Target, a bacterial DUF1854 domain-containing protein: MPYNIEDELKMLDPKKVHFQKDKYNRIKMTIDGEIEYSEVRPVMSSPLSSPETYVSFYEIKDDKKDKEIGIIDDINKLDSESKKLIKEELKKEYFMPQIIRINSMNESHGVMKFDVETDKGRRIFETRYKEDIRKLIGGRIIIRDADGNRYEISDFRKLDQRSMNLIDTEI

Starting design, an 80-residue minibinder: PSDEEFEEGIDRAISEFLKRKGYDPNDKGETFLELLAEHPEDFRELKEEVVEELVKLGYDEYQTRAGFAKYVIEKIREKQ

Backbone model:
């Protein structure tokens, strides 16, 4: 097999890649104007030290990361439309408020209302469906509000006793 | 966990694999070039073991794959 670092590491040329949103707000990726992925998601390598360098991209199928498409060594080398879109997507994914305390949770007419303290300040929001609260492995909980914002509890077992009691009672 | 702990975890997992397989863990740039050129199956095994070890420590699989690629690229570029 001929030696090729870029092929084995799936390095992408940022000048040959274009991103755009479709009418359903999915991010489409095109390579060389020929290869298309209908929905992709970026992943940072090191959110604090390398938020915009060595960013990998995954094809999304059934709302899950599936195929690794490749890695871009610096997203600032993308065309201006693509760069803006990917930076906005990374900000949304990695700047998710971390819930540190739950002040209240109340259910009324199928809507759960949250009043929480987060590392980004106090937030008051509503969920629309039970599926908007997702319990994950390791005590992790992801909550999506009616406006599409996402909030995270890293491990609900490490919250204060009142917050844990609210979670046990209501979800 | 911090970026520093994440990067140290990748470094440690790579070093332990290289030592176990008989590669020089101290000249990683040259070793990666050798693996990519002559032992690509060992390189792929290294990648998957690093991912597995970091996931056991609680790190995200996809972030780890990106961090592994970053580590390898940077070590190769330092040699050049």
């Amino acid at each position: 097999m001929p030696y090729n670092i870029e092929d084995e590491l799936k390095m992408l040329d940022p000048k040959k890649v274009h991103f755009q949103k479709d009418k359903y707000n999915r991010i489409k990726m095109t390579i060389d104007g020929e290869i298309e992925y209908s929905e992709v998601r970026p992943v940072m390598s090191s959110p604090l030290s390398s938020p915009e360098t060595y960013v990998s991209f995954y094809e999304i199928k059934d709302d899950k990361k599936d195929k690794e498409i490749g890695i871009i060594d610096d997203i600032n080398k993308l065309d201006s439309e693509s760069k803006k879109l990917i930076k906005e997507e990374l900000k949304k994914e990695y700047f998710m408020p971390q819930i540190i305390r739950i002040n209240s949770m109340n259910e009324s007419h199928g809507v759960m209302k949250f009043d929480v303290e987060t590392d980004k300040g106090r937030r008051i929001f509503e969920t629309r469906y039970k599926e908007d609260i997702r319990k994950l492995i390791g005590g992790r909980i992801i909550i999506r509000d009616a406006d599409g914002n996402r909030y995270e509890i890293s491990d609900f077992r490490k919250l204060d006793q009142r917050s844990m009691n609210l979670i046990d009672t209501e979800i | 966990p911090s970026d520093e702990e994440f990067e140290e975890g990748i470094d440690r997992a790579i070093s332990e694999f290289l030592k176990r397989k008989g590669y020089d863990p101290n000249d990683k740039g040259e070793t990666f070039l050798e693996l990519l050129a002559e032992h690509p199956e060992d390189f792929r095994e290294l990648k998957e073991e690093v991912v597995e070890e970091l996931v056991k420590l609680g790190y995200d699989e996809y972030q780890t794959r990106a961090g592994f690629a970053k580590y390898v690229i940077e070590k190769i570029r330092e040699k050049q």

The site spans a target helix carrying Ile5, Glu8 and Leu9, strand residues including Val43, Ser56, Tyr58 and Ile71, and a loop from Ser45 to Ser49. The binder's Asp3 hydrogen-bonds to that loop, its second and third helices meet the target helix, and its fourth helix runs from target Tyr58 to Tyr54. All structures and outcomes here are computed, not measured.

Trial 1 applies A66V/A69L/I73L/R77K to the starting design, our first incumbent. Binder Ala66 rests on target Ser45, Ala69 grazes Ile71, Ile73 packs on Leu9, Met11 and Tyr54, and Arg77 bonds to Tyr54 and Asp73. The variant is predicted to perform on a par with the incumbent, which stays. Val66 adds target Val43 and Ser56, Leu69 packs on Ile71, and Leu73 keeps the same partners, but Lys77 lacks the salt bridge. Gains and losses may cancel.

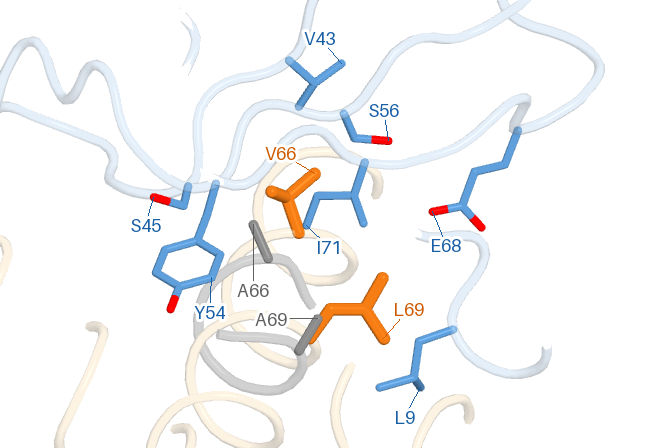
A66V and A69L near target Val43, Ser45, Ser56 and Ile71, with old side chains gray, new ones orange and target residues blue. Dashes in these pictures mark polar contacts in a single prediction; the text goes by what most predictions agree on, which may be fewer bonds.

Trial 2 is E7K/R65L/I76T/R77K. Binder Glu7 and Arg65 only brush target Ser46 and Tyr58, Ile76 lies against Ile5, and Arg77 engages Tyr54 and Asp73. The binder's modelled hold is about unchanged, so the incumbent remains. The pose shifts, Thr76 still meets target Ile5, and Lys77 makes neither of the arginine's bonds. New contacts from binder Phe6 and Gln63 to the target's 44–47 stretch may compensate.

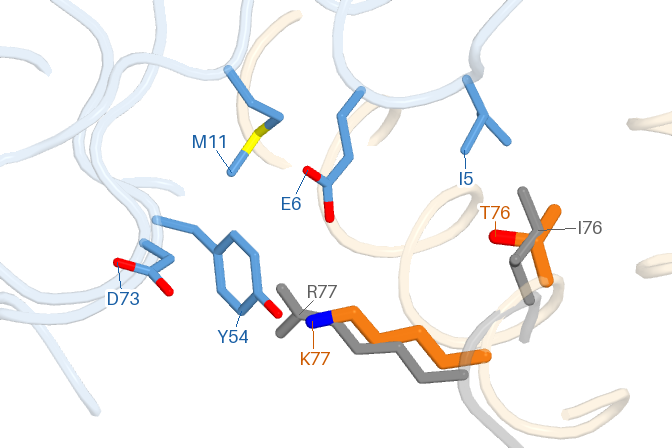
R77K and I76T beside target Ile5, Tyr54 and Asp73.

Trial 3 is F6L/E7A, at first-helix positions that skim target Ser45 and Ser46. Predicted affinity improves, and both swaps are carried forward. Leu6 still only skims target Ser45 and Ala7 has no steady partner, so the contacts do not explain the gain. Alanine favors helices, which might help.

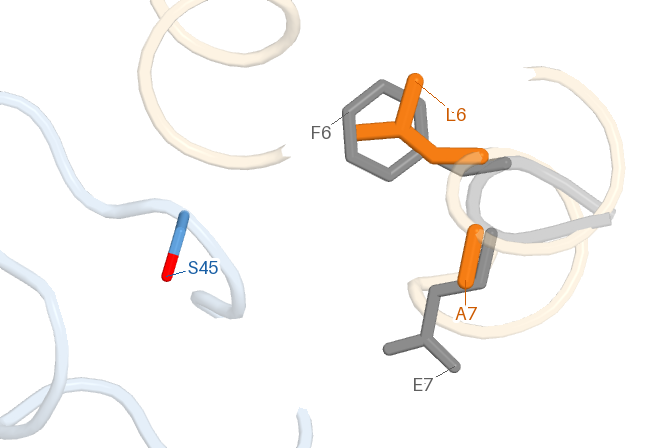
F6L and E7A near target Ser45, with the old binder laid onto the new pose.

Trial 4 is F43H/Y59F/R65Y/E74Q. Binder Phe43 packs on target Leu9 and Glu74 on Tyr54, while Arg65 grazes Tyr58 and Tyr59 has no steady contact. The prediction is a far worse binder, and the set is dropped. No reliable pose emerges. Polar histidine may be a poor partner for the target's leucine, though any of the swaps could be responsible.

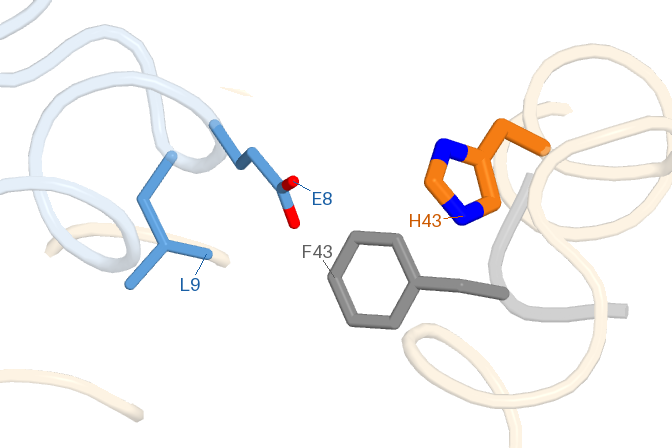
F43H near target Glu8 and Leu9, with the variant laid onto the earlier design's pose.

Trial 5 is A7E/Q63T. Binder Ala7 makes no lasting contact, while Gln63 lies across target Ser45 and Pro47. The modelled interaction weakens, and neither swap is kept. Thr63 retains only target Pro47, perhaps because it is too short to reach Ser45. Glu7 finds no partner, but it reverses part of trial 3 and may share in the loss.

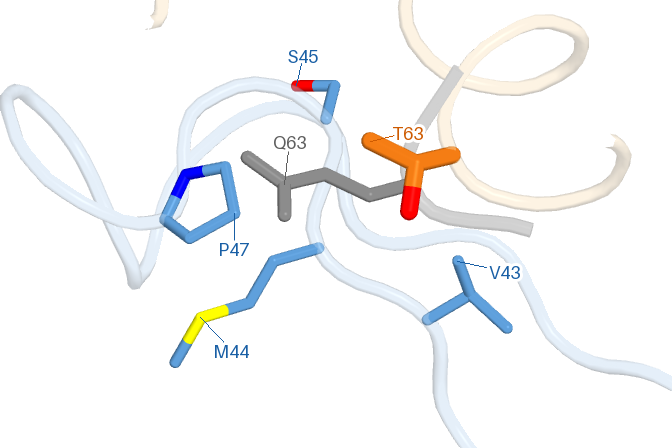
Q63T beside target Val43, Met44, Ser45 and Pro47.

Trial 6 is S2N/Y62N. Binder Ser2 brushes target Leu48, and the ring of Tyr62 packs against Val43, Tyr58 and Lys65. This form is predicted to perform far worse than the incumbent and is discarded. Asn2 behaves much like serine, whereas Asn62 loses target Lys65, and binder Leu36 slips off Leu9. A small amide probably cannot cover the surface that a ring does.

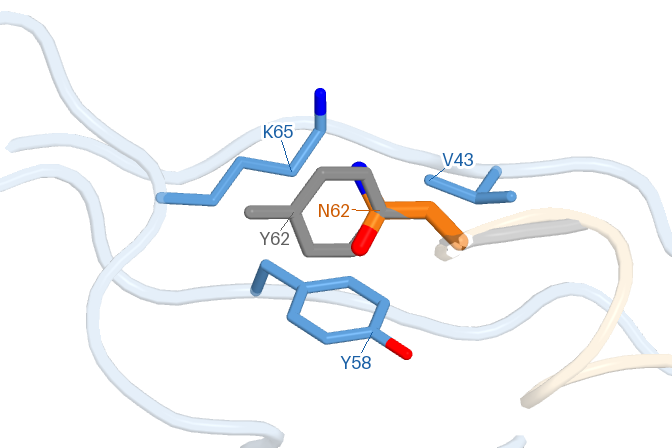
Y62N against target Val43, Tyr58 and Lys65, with the old binder laid onto the new pose.

Trial 7 is D3L/Y62S. Binder Asp3 hydrogen-bonds to target Ser49 and the backbone of Leu48 and Ser49, while Tyr62 covers Val43, Tyr58 and Lys65. The computed hold loosens greatly, so the incumbent stands. The variant cannot be placed with confidence. Leucine's side chain accepts no hydrogen bonds and serine offers little packing surface, so two anchors may fail together.

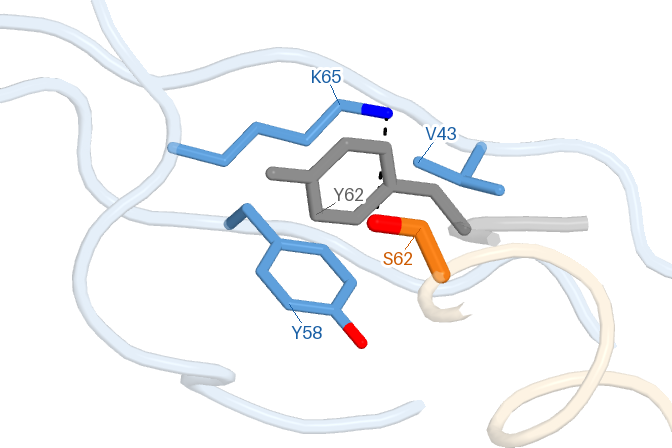
Y62S near target Val43, Tyr58 and Lys65.

Trial 8 is A37S/Y62H/G67T/A69T. Binder Ala37 has no steady partner, Tyr62 sits on its usual patch, and Gly67 and Ala69 only graze target Ser45 and Ile71. Predicted affinity rises, making this the incumbent. His62 keeps a ring on target Val43 and Tyr58, trading Lys65 for Asp66. Thr67 hydrogen-bonds to the target's Ser45 backbone, Thr69 packs on Ile71, and Ser37 brushes Asn4. Binder Lys47 and Glu61 also form salt bridges to target Glu68 and Lys65. Filling gaps with modest side chains plausibly helps, but no single swap can take the credit.

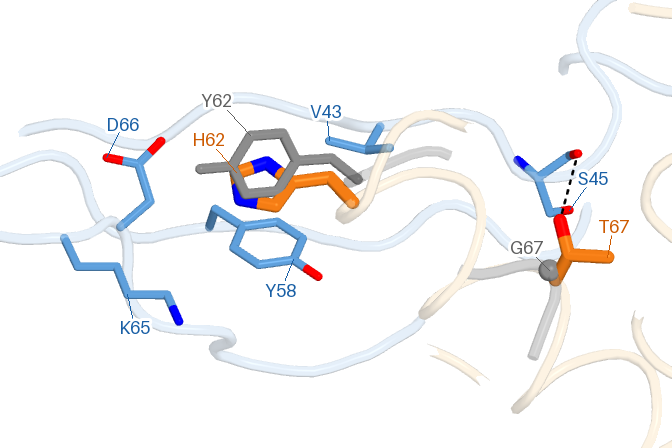
Y62H and G67T near target Val43, Ser45, Tyr58, Lys65 and Asp66.

Trial 9 is L33I/A66T. Binder Leu33 now makes only glancing contact with target Ile5, and Ala66 rests on Ser45. The pair is predicted to give a better binder and joins the incumbent. Ile33 packs on target Ile5, while Thr66 touches Ser45 and hydrogen-bonds to Ser56. Binder His62 returns from target Asp66 to Lys65, and the Glu61 salt bridge goes. Similarly sized valine reached target Ser56 in trial 1 with no net gain, hinting that the hydroxyl matters, although the accompanying swaps differ.

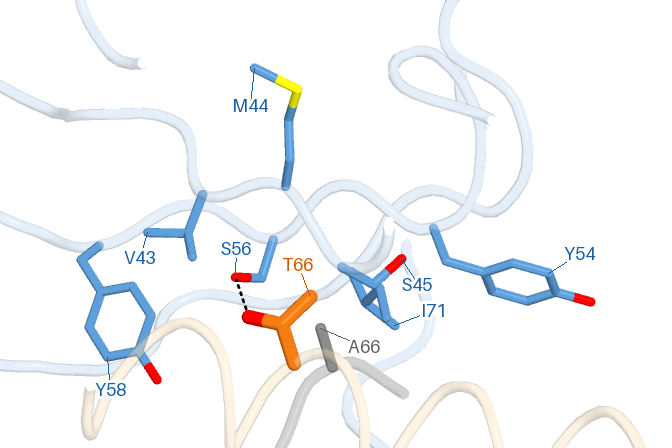
A66T among target Val43, Ser45, Ser56 and Ile71.

Trial 10 is P40V/H62N. Binder Pro40 grazes target Glu8, and His62 packs on Val43, Tyr58 and Lys65. The modelled interaction is weaker, and the pair is set aside. Val40 gains target Tyr3 and Glu8, but binder Leu36 leaves Glu8 and Leu9. Asn62 again misses target Lys65, consistent with a preference for a ring here.

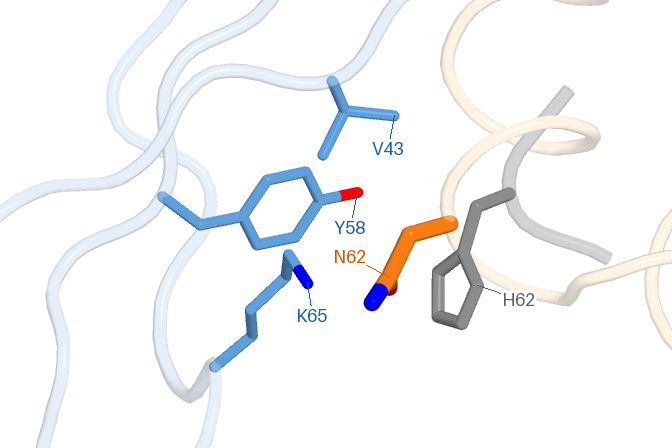
H62N beside target Val43, Tyr58 and Lys65.

Trial 11 is R44K/I73M/I76M/R77S. Binder Arg44 pairs with target Glu8, and Arg77 with Asp73 and Tyr54. Ile73 packs on target Met11 and Tyr54, while Ile76 skims Ile5 and Leu9. The variant is predicted to fall far below the incumbent and is dropped. Met73 adds target Leu9 and Met76 packs on Ile5, but Lys44 and Ser77 have no steady partners, and binder Glu74 leaves Tyr54. Losing both arginines' salt bridges probably outweighs the added packing, though giving up only Arg77's was tolerated in trials 1 and 2.

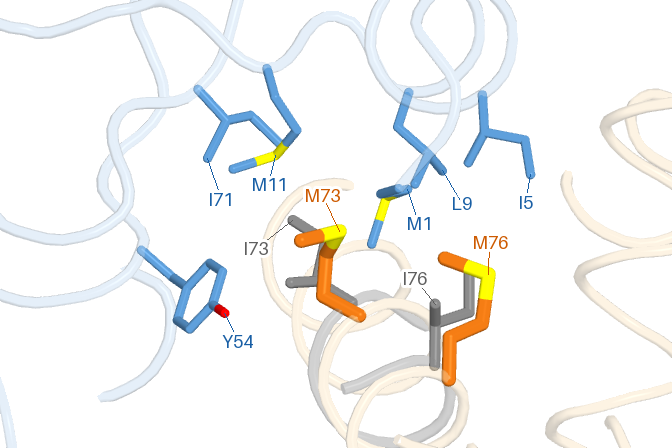
I73M and I76M near target Ile5, Leu9, Met11 and Tyr54.

Trial 12 is L36S/Q63M. Binder Leu36 covers target Ile5, Glu8 and Leu9, while Gln63 packs on Ser45 and Pro47 and bonds to the Ser45 backbone. The computed hold loosens, and the incumbent is retained. Ser36 keeps target Ile5 and hydrogen-bonds to Tyr3 but gives up Glu8 and Leu9. Met63 touches only target Pro47, and binder Arg44 loses its salt bridge. The new hydrogen bond seems too little to repay these losses.

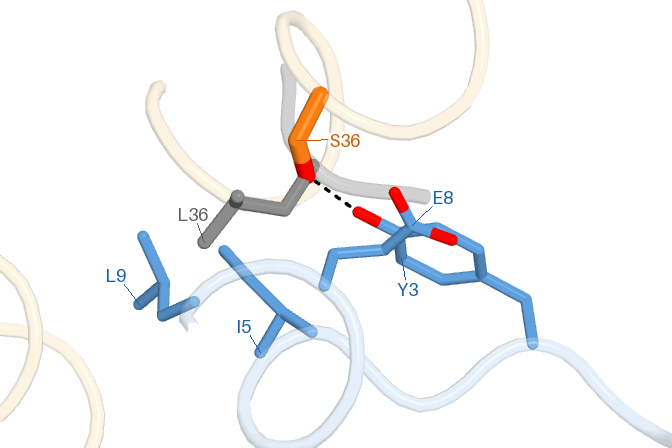
L36S near target Tyr3, Ile5, Glu8 and Leu9.

Trial 13 is S2G/K47Y/K70R/E74S. Binder Ser2 has no steady contact, Lys47 pairs with target Glu68, Lys70 hydrogen-bonds to Ser46, and both Lys70 and Glu74 lie against Tyr54. Predicted affinity falls sharply, so nothing is carried forward. There is no dependable pose to inspect. Tyrosine cannot form the salt bridge, and the swaps at 70 and 74 may disturb the packing around target Tyr54.

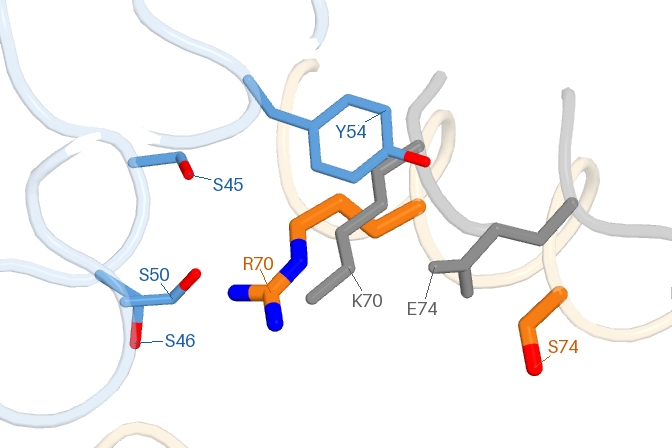
K70R and E74S near target Ser46 and Tyr54.

Trial 14 is T66Y/K70S. Binder Thr66 sits against target Ser45 and bonds to Ser56, while Lys70 spans Ser46 and Tyr54. The prediction is a much poorer binder, which is discarded. Its placement is uncertain. Tyrosine may be too bulky for a space that accepts alanine, valine and threonine, and serine is probably too short to replace lysine.

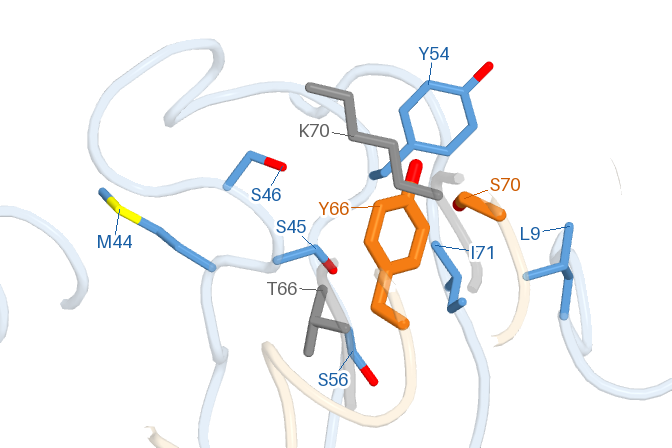
T66Y and K70S among target Ser45, Ser46, Tyr54 and Ser56.

Trial 15 is L36P/Q63E/R65M/I76E. Binder Leu36 packs on the target helix and Gln63 holds Ser45 and Pro47, while Arg65 brushes Tyr58 and Ile76 brushes Ile5 and Leu9. The modelled interaction weakens greatly, leaving the incumbent in place. Met65 and Glu76 pack on target Tyr58 and Ile5, but Pro36 loses Glu8 and Leu9, Glu63 leaves the loop, and binder Arg44's salt bridge breaks. Proline may distort the binder's helix, and glutamate cannot donate a hydrogen bond as glutamine can.

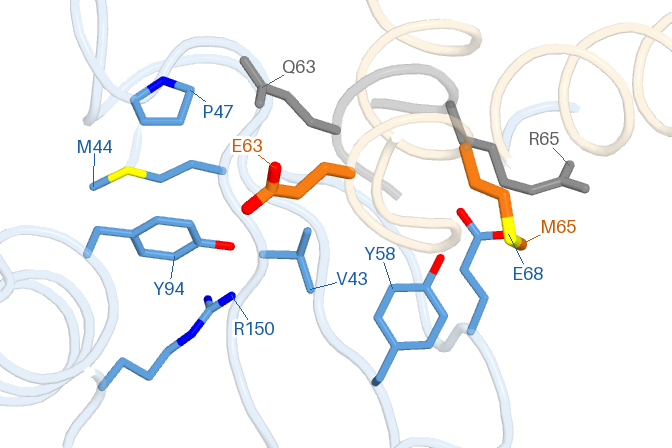
Q63E and R65M near target Val43, Met44, Pro47 and Tyr58.

Trial 16 is T69M/I73K. Binder Thr69 packs on target Ile71, and Ile73 on Met11 and Tyr54. This form is predicted to perform far worse than the incumbent and is not kept. No trustworthy pose results. Lysine would bring a charge into a largely nonpolar patch, which seems the likelier cause, since a bulky leucine at 69 was tolerated in trial 1.

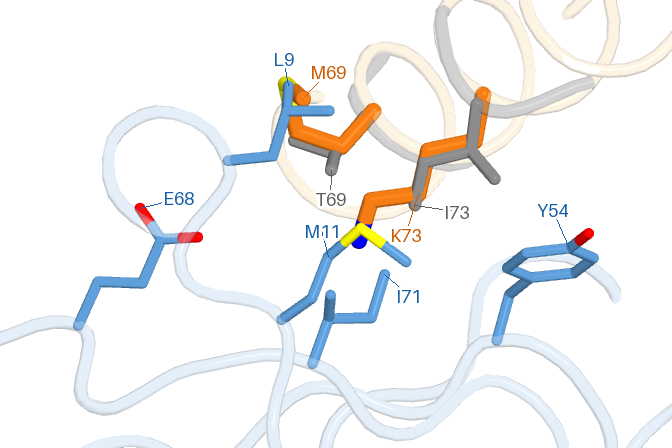
I73K and T69M near target Leu9, Met11, Tyr54 and Ile71, with the variant laid onto the earlier design's pose.

The best design is the incumbent from trial 9, carrying F6L/E7A/L33I/A37S/Y62H/A66T/G67T/A69T. It has a confidently modelled interface and is predicted to bind far better than the start.

Final design: PSDEELAEGIDRAISEFLKRKGYDPNDKGETFIELLSEHPEDFRELKEEVVEELVKLGYDEHQTRTTFTKYVIEKIREKQ

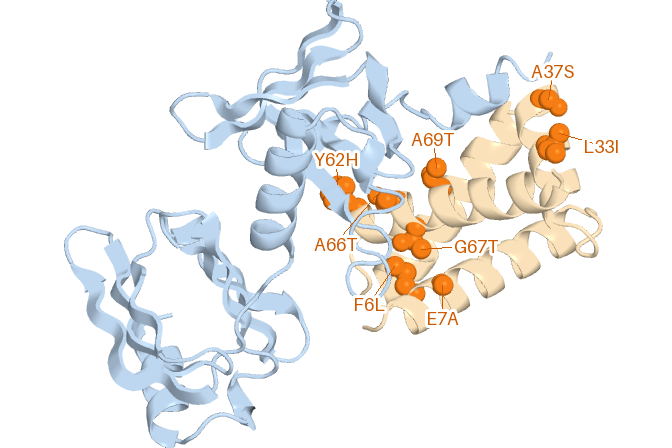
The final complex, with the target pale blue, the binder pale orange and side chains that differ from the start as orange spheres.

Every trial combines swaps, so advice on single positions is inference. The predictions favor a fourth helix with a ring at 62 against target Val43 and Tyr58, glutamine at 63 beside Ser45 and Pro47, and compact threonines at 66, 67 and 69 to bond with Ser56 and the Ser45 backbone and pack on Ile71. Around target Tyr54, they favor a nonpolar residue at 73, flanked by binder Lys70, Glu74 and Arg77, though lysine is tolerated at 77.

Elsewhere, they favor nonpolar side chains at binder 33, 36 and 43 against target Ile5 and Leu9, Asp3 bonding to the target loop, and Arg44 and Lys47 opposite target Glu8 and Glu68. They count against small polar residues at 62, serine or proline at 36, a bulky ring at 66, a charge at 73, and extra packing gained at the expense of several polar anchors.